Nanobody substitutions against a YkgJ family cysteine cluster protein

The target was a YkgJ family cysteine cluster protein from Oscillospiraceae, or possibly one domain of it. The site combined its N-terminal strand, a second strand leading into an acidic loop, and a nearby loop carrying both positive and negative charges.

Target sequence: MTMLLNGLPIREVGMDEQVTYRCDCCGDCCRHVKDAIMLDSIDLCHLARHFNIPASEVIDRYASAVPLDESGYPIFLLNTAGPDDACVFLRNNRCTVQAAKPRACRLYPFTAGPGKKGRELRYYLCLEKPRHFTAGQIRVGSWLREHFSDEDRLFMTGEYDVIPELSKLLRSLPQTKQKRAMTSLLFFRYLSFDPMRPFLPQYAQNNRELMQALQYLASEKEEIT

Starting nanobody sequence: QVQLQESGGGLEQAGDSLRLSCAASGLLFSFFAMGWFRQAPGKEREFVAYISGDGSRTYYTNSVKGRFTISRDNAKNTVYLQMNSLKPEDTAVYYCARPKNFLTIFDPDDADYWGQGTQVTVSS

Computed backbone of the complex, before any changes:
């Protein structure tokens, strides 16, 4: 059954399914990708390490902030350029950051989403570029084992647990506290990572500290003026 | 808070045209994609048409391609569904919908913001 992820047609796939797919290095997966490639904190860390610059500089150079929803929770989308909305890392039909590709790009032609029960992921085939599906064969499970690590899975399931709670807390805060909340959120969710150290322990600690900070803000007595 | 309100439904004859409107509230209208879904009596809700936030991408279920056109006017916070060459099988309650957040998959079981629906009835 065809579904849509932010305007892109997708269908659910099983781990044992075989799909027709071959990368022919045409660069088409990196074109017409305006607002399609999210940079998560794990991606920012990989790129920061790759370029030997801070995550804040990666964001400043290569991404644009948009709100996830009415809570104002910020997400970062990879910039595009030119009339065909090509990824800023596309050059001569090749990715210039191949060794540090974002998770979404490593997983292509697949994407992942939340399972119906919590921690399991569901996987989908992206249908937008049909010429990639005329030759070759891959098995979904084999592709995911090669391109989608245990770290990636643990990160994504962590995000599906954490983001709804953060959005709920942000919505509960009075407008006078929103700027302080957003400052803490940006710091702990995106900026407070050493890219030379293991990611997941820092992710877990940062999430705990952020939740404590936001719960403290929510419990403060409101100023009368 | 996002509120969606459909209008423009009615009784039509096969071959006629009808235009549905969906008025949206909220500050982020032009950022979010919008979709039309429909539910016929005794059937599950199904996807009809989709339009990206800036209007540059559209997608249609096969049964309506070439007959229906989705559009949006971001200055008026409104999405439209132009339905031409109506058929009796187009009879349904039509809903506009917005995903819960930027990352939500549009799925009839999972969209978070729905209008109340507008009835379209097409007689033979």
């Amino acid at each position: 059954m065809t579904m849509l992820l932010n305007g892109l047609p997708i269908r659910e796939v099983g781990m044992d399914e075989q799909v027709t797919y071959r990368c022919d290095c045409c660069g088409d997966c990196c074109r017409h990708v305006k607002d399609a490639i999210m940079l998560d904190s794990i991606d920012l860390c990989h790129l920061a390490r790759h370029f030997n610059i801070p995550a804040s500089e990666v964001i400043d150079r290569y991404a644009s902030a948009v709100p996830l929803d009415e809570s104002g929770y910020p997400i970062f989308l990879l910039n595009t350029a030119g009339p065909d909305d090509a990824c800023v890392f596309l050059r001569n039909n090749r990715c210039t950051v191949q060794a540090a590709k974002p998770r979404a790009c490593r997983l292509y032609p697949f994407t992942a989403g939340p399972g119906k029960k919590g921690r399991e992921l569901r996987y989908y085939l992206c249908l937008e570029k049909p010429r990639h599906f005329t030759a070759g064969q891959i098995r979904v499970g084999s592709w995911l084992r090669e391109h989608f690590s245990d770290e990636d899975r643990l990160f994504m399931t962590g995000e599906y647990d954490v983001i709804p709670e953060l959005s709920k807390l942000l919505r509960s805060l009075p407008q006078t506290k929103q700027k302080r909340a957003m400052t803490s959120l940006l710091f702990f969710r995106y900026l407070s990572f050493d890219p030379m150290r293991p990611f997941l322990p820092q992710y877990a600690q940062n999430n705990r500290e952020l939740m404590q900070a936001l719960q403290y803000l929510a419990s403060e007595k409101e100023e009368i003026t | 808070q996002v509120q969606l309100q459909e209008s423009g439904g009615g009784l039509e004859q096969a071959g006629d045209s009808l235009r549905l409107s969906c008025a949206a509230s909220g500050l982020l209208f032009s950022f979010f994609a919008m979709g039309w879904f429909r539910q016929a009596p005794g059937k599950e809700r199904e996807f009809v048409a989709y339009i990206s936030g800036d209007g540059s991408r559209t997608y249609y279920t096969n049964s309506v391609k070439g007959r229906f056109t989705i559009s949006r006017d971001n200055a008026k916070n409104t999405v439209y569904l132009q339905m031409n060459s109506l058929k009796p099988e187009d009879t349904a309650v039509y809903y506009c919908a917005r995903p819960k957040n930027f990352l939500t998959i549009f799925d009839p079981d999972d969209a978070d913001y729905w209008g109340q629906g507008t009835q379209v009835t097409v007689s033979s």

Every structure and binding effect described here was computed, not measured. Residues are numbered sequentially along each chain, not by an antibody scheme. All substitutions were in the binder, and each trial started from the best design so far, called the baseline.

Trial 1 combined Leu28 to Arg in CDR1 with Asp109 to Tyr in CDR3. Leu28 had rested against target Pro67, Asp69 and Glu70, while Asp109 had only grazed target Lys116. Introduced into the binder, the pair lowered predicted affinity and was dropped. No reliable bound arrangement emerged. Arginine might seem suited to an acidic loop, but leucine's nonpolar contact may have mattered more, or the tyrosine may have been responsible.

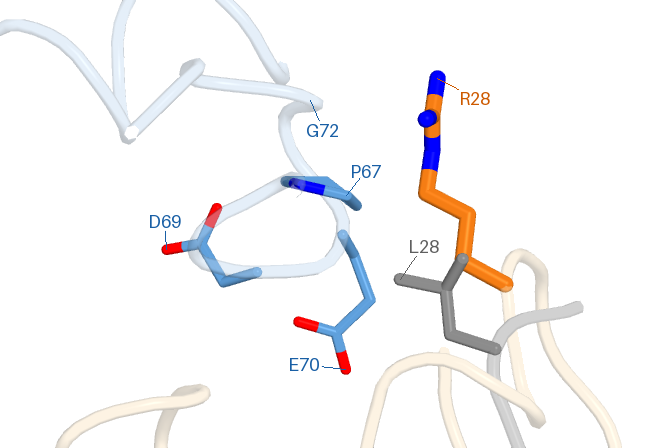
Leu28 to Arg, with the old side chain gray, the new one orange, and target Pro67, Asp69, Glu70 and Gly72 blue. These views use one predicted model apiece and draw its polar contacts as dashes; a bond that most other predictions lack is treated as absent in the text.

Trial 2 changed Asn101 to Leu and Phe102 to Pro in CDR3. Asn101 had touched target Leu68 and Asp69. Phe102 had lain against target Asn6, Leu68, Ile75 and Leu77, sharing a backbone hydrogen bond with Leu68. The computed call was that binding went down, so the baseline stood. The variant could not be placed with confidence. Proline lacks an amide hydrogen and restricts the backbone, so it plausibly disrupted that pairing, although neither substitution was tested alone.

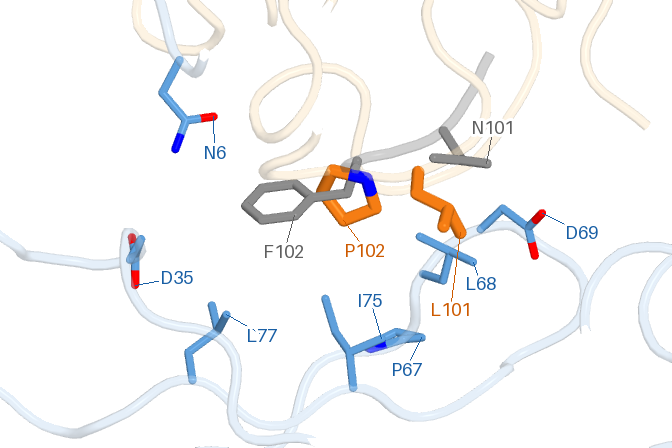
Asn101 to Leu and Phe102 to Pro, with target residues including Leu68, Asp69, Ile75 and Leu77.

Trial 3 paired Tyr50 to Met in CDR2 with Thr104 to Val in CDR3. Tyr50 had covered target Leu4, Asn6 and Gly7 and hydrogen-bonded to the Gly7 backbone, whereas Thr104 had just brushed target Leu4 and Leu5. Following these substitutions, the binder was expected to hold the target less tightly, and neither was kept. Its position on the target was uncertain. Losing the tyrosine's ring and hydroxyl was one possible cause, inseparable here from the valine's effect.

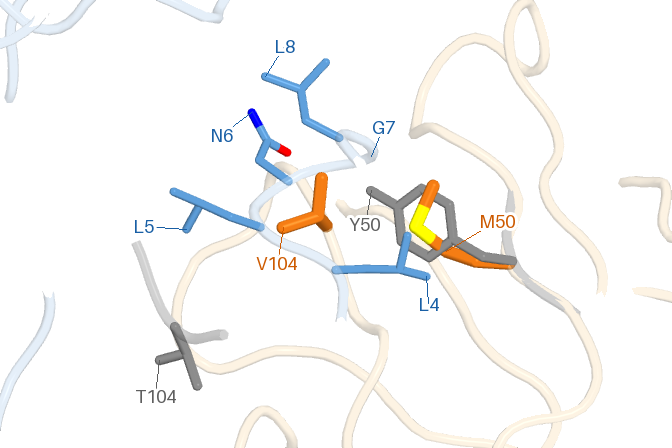
Tyr50 to Met and Thr104 to Val, overlaid on the earlier design's pose beside target Leu4 through Leu8.

Trial 4 changed Leu28 to Ala and, in CDR3, Ile105 to Asn. Leu28 had met target Pro67, Asp69 and Glu70, and Ile105 had sat among target Met3, Leu5, Ile10 and Tyr124. Carrying both, the binder was impaired in predicted binding, and the baseline remained. There was no dependable model of the complex. Shortening one hydrophobic side chain and putting a polar amide into a greasy patch could each have contributed.

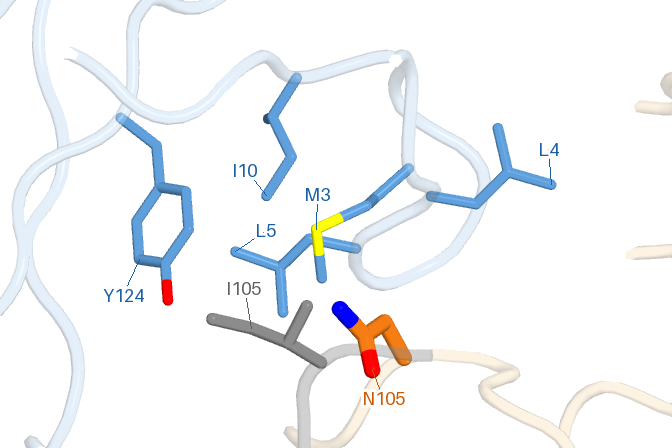
Ile105 to Asn among target Met3, Leu4, Leu5, Ile10 and Tyr124.

Trial 5 made Phe102 to Val and Thr104 to Ser. Phe102 had reached target Asn6, Leu68, Ile75 and Leu77, while Thr104 had scarcely met target Leu4 and Leu5. Together, the substitutions gave improved predicted affinity and entered the baseline. Val102 retained only the packing and backbone hydrogen bond with Leu68, and Ser104 grazed Leu4. Binder Arg57 gained a hydrogen bond to the backbone of target His32. The aromatic ring thus appeared dispensable. Valine, unlike proline, suits strand pairing, though serine may have shared in the gain.

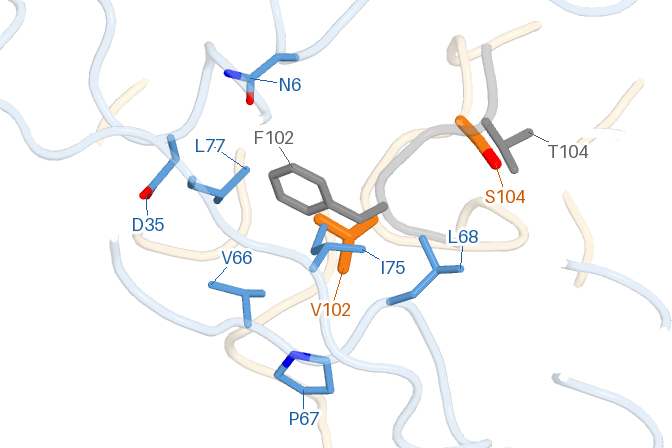
Phe102 to Val and Thr104 to Ser, with target residues including Asn6, Leu68, Ile75 and Leu77.

Trial 6 changed Asp54 to Thr in CDR2. The aspartate had formed a salt bridge with target Lys34 while lying near the like charge of target Asp35. The prediction was that binding stayed about flat, and the substitution was not adopted. Thr54 made only faint contact with Asp35. Losing an attraction and relieving a repulsion may have roughly cancelled.

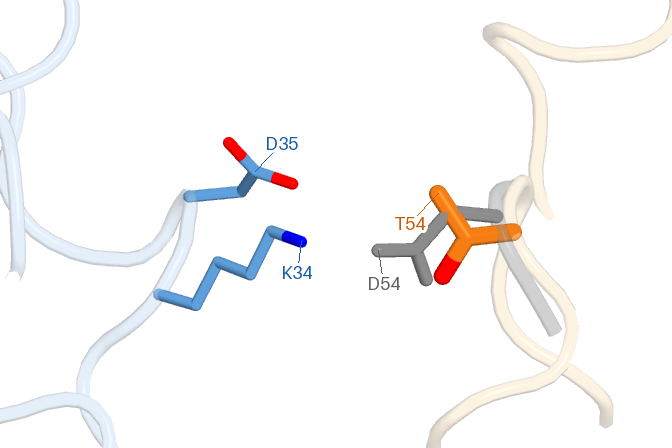
Asp54 to Thr beside target Lys34 and Asp35.

Trial 7 changed Asp107 to Ser in CDR3, where the baseline's aspartate had barely reached target Met3. After this substitution, the binder was predicted to bind far more tightly, and it became the baseline. Ser107 lightly touched target Thr2 and Met3. Elsewhere, binder Phe32 gained contact with target Glu70, and binder Tyr50 lost contact with target Asn6. These small shifts did not explain so large a gain. Possibly a neutral side chain was easier to accommodate beside methionine than an unpaired charge.

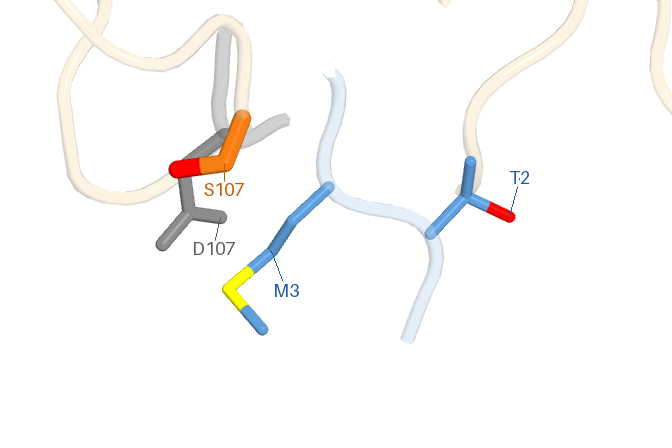
Asp107 to Ser beside target Thr2 and Met3.

Trial 8 changed Phe31 to Ile in CDR1. The ring had leaned on target Val66 and Pro67. With isoleucine there, modelled binding was severely impaired relative to the baseline, which was retained. No trustworthy placement was found. Aromatic rings stack well against proline, and a shorter, branched side chain probably fitted that surface less well.

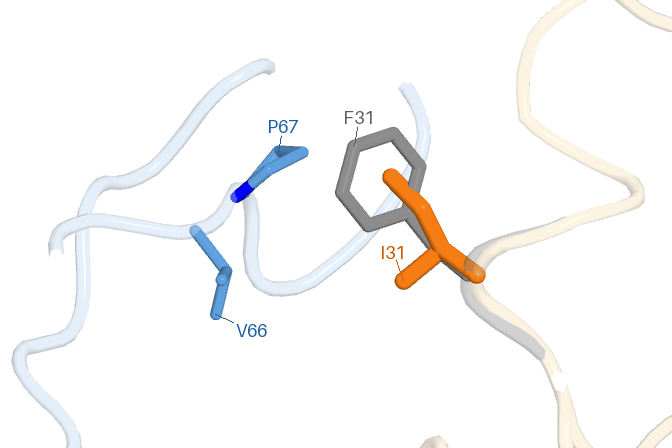
Phe31 to Ile, overlaid on the earlier design's pose beside target Val66 and Pro67.

Trial 9 changed Ser52 to Asn at a CDR2 position that had made no consistent target contact. Once introduced, the substitution left predicted affinity about the same, so the baseline did not change. Asn52 also found no steady partner, which probably explained why exchanging these small polar residues mattered little.

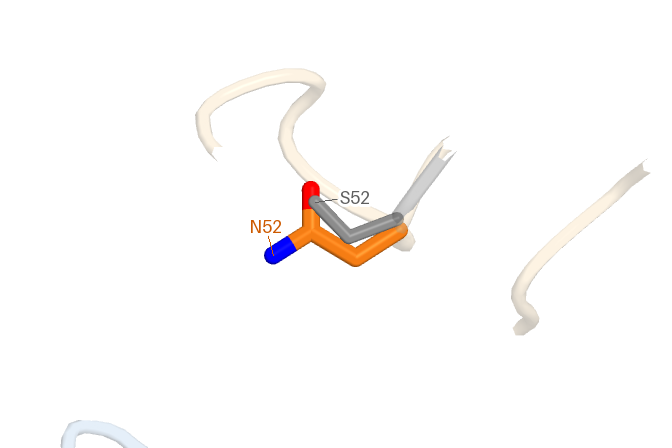
Ser52 to Asn, with no target residue near enough to draw.

Trial 10 combined Ser52 to Asn with Ala111 to Ile in CDR3. Neither original residue had steadily touched the target. The computed verdict was that binding went up, and both were carried forward. Neither new residue made steady contact either, so the contacts offered no explanation. Since Asn52 alone had been neutral, the result pointed to Ile111 or the combination, perhaps through support of the CDR3 conformation.

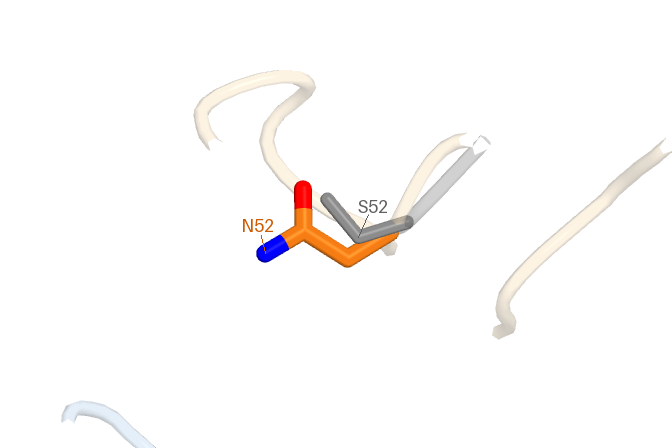
The Ser52 to Asn substitution of this pair, with no target residue close enough to show.

Trial 11 changed Tyr50 to Phe. The tyrosine had contacted target Leu4 and Gly7 and hydrogen-bonded to the Gly7 backbone. Following the substitution, the binder was expected to bind less tightly, and tyrosine stayed. Phe50 preserved the packing but lacked the hydrogen bond, suggesting that the hydroxyl made a contribution of its own.

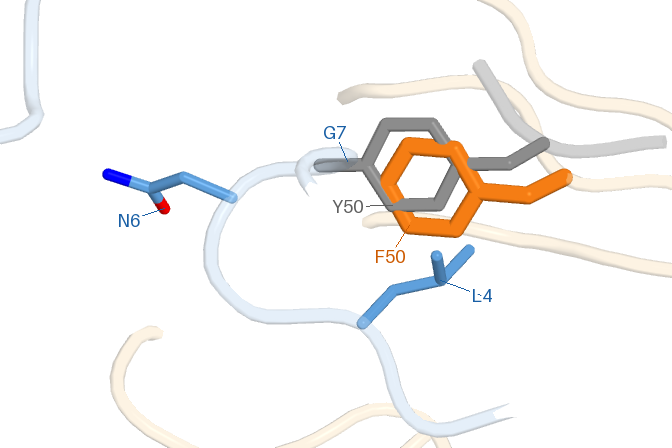
Tyr50 to Phe beside target Leu4, Asn6 and Gly7.

Trial 12 joined Phe31 to Ile with Tyr50 to Ser. Phe31 had touched target Val66 and Pro67, and Tyr50 target Leu4 and Gly7. Carrying the pair, the binder fell below the baseline in predicted binding and was set aside. Ile31 reached only Pro67, while Ser50 kept both contacts and the Gly7 hydrogen bond. Among other shifts, binder Tyr59 left target Leu4 for Leu8 and Glu128, and binder Leu28 lost target Pro67. The smaller side chains may have let the interface settle into a poorer fit. Why the loss was milder than with Ile31 alone remained unclear.

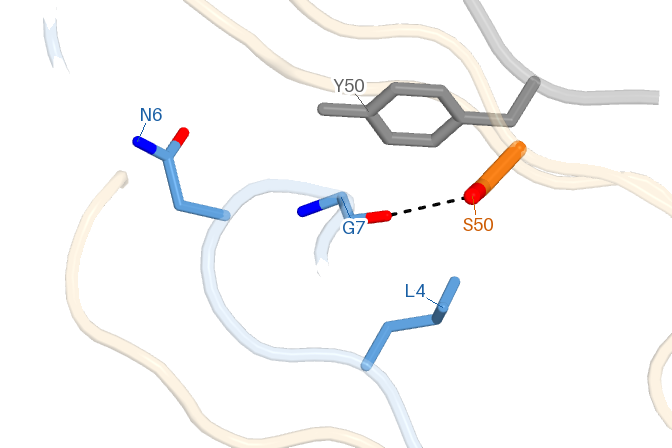
Tyr50 to Ser beside target Leu4, Asn6 and Gly7.

Trial 13 changed Asn101 to Tyr, where the asparagine had rested on target Leu68. Placed in the binder, tyrosine roughly conserved computed affinity and was not taken forward. It touched both Leu68 and Asp69 of the target, but binder Leu103 lost its contact with Leu68, so gain and loss may have balanced.

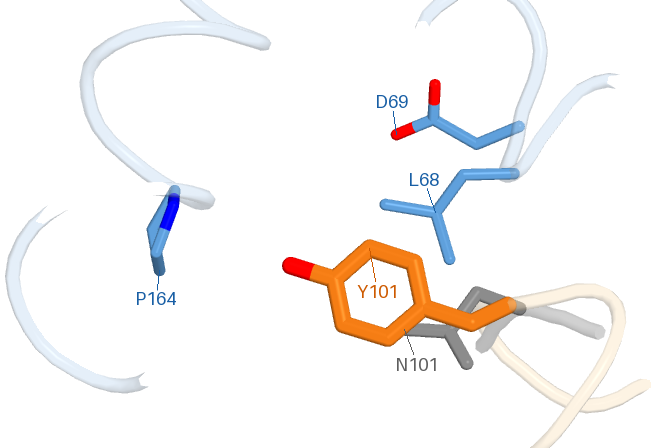
Asn101 to Tyr with target Leu68, Asp69 and Pro164.

Trial 14 combined Asp54 to Asn, Asn101 to Val and, also in CDR3, Pro108 to Glu. Asp54 had paired with target Lys34 close to Asp35, Asn101 had touched target Leu68, and Pro108 had met target Met1. The call was that predicted binding rose, and all three were kept. Asn54 hydrogen-bonded to Asp35, Val101 stayed against Leu68, and Glu108 had no steady partner. Among other changes, binder Tyr50 regained target Asn6, while binder Leu103 lost target Leu68 and Ile75. Replacing a repulsion with a hydrogen bond, which threonine had not formed, may have helped, but no substitution was isolated.

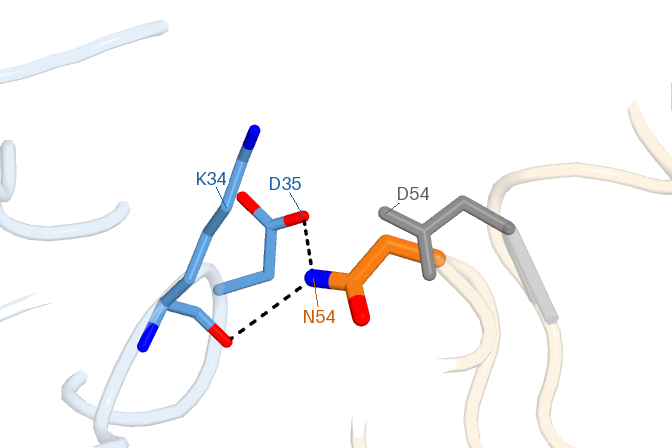
Asp54 to Asn beside target Lys34 and Asp35.

The trial 14 design was the best overall, with a confidently modelled interface and far better predicted binding than the start. It carried Ser52 to Asn, Asp54 to Asn, Asn101 to Val, Phe102 to Val, Thr104 to Ser, Asp107 to Ser, Pro108 to Glu and Ala111 to Ile.

Final nanobody sequence: QVQLQESGGGLEQAGDSLRLSCAASGLLFSFFAMGWFRQAPGKEREFVAYINGNGSRTYYTNSVKGRFTISRDNAKNTVYLQMNSLKPEDTAVYYCARPKVVLSIFSEDDIDYWGQGTQVTVSS

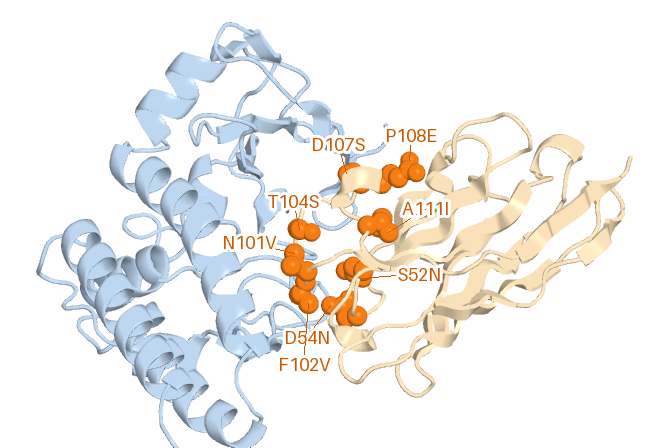
The final complex, with the target pale blue, the binder pale orange, and side chains that differ from the start as orange spheres.

The predictions favored a binder whose CDR3 paired backbone to backbone with two target strands, through Val102 at target Leu68 and Phe106 at target Leu4. Hydrophobic side chains surrounded these anchors: binder Leu28 lay on target Pro67, Leu103 on target Ala36 and Met38, and Ile105 on target Ile10 and Tyr124. Binder Phe47 and Tyr59 covered target Leu4, and binder Arg98 formed a salt bridge with target Glu70, although these three were never varied.

Single substitutions gave the clearest predicted preferences in the binder: phenylalanine at 31, tyrosine with its hydroxyl at 50, and small, neutral serine over aspartate at 107. Combinations more tentatively favored a neutral amide at 54, valines at 101 and 102, and isoleucine at 111. The predictions argued against removing the ring at 31 or the hydroxyl at 50 and, on paired evidence only, against proline at 102, a polar residue at 105, and a charged or very small residue at 28.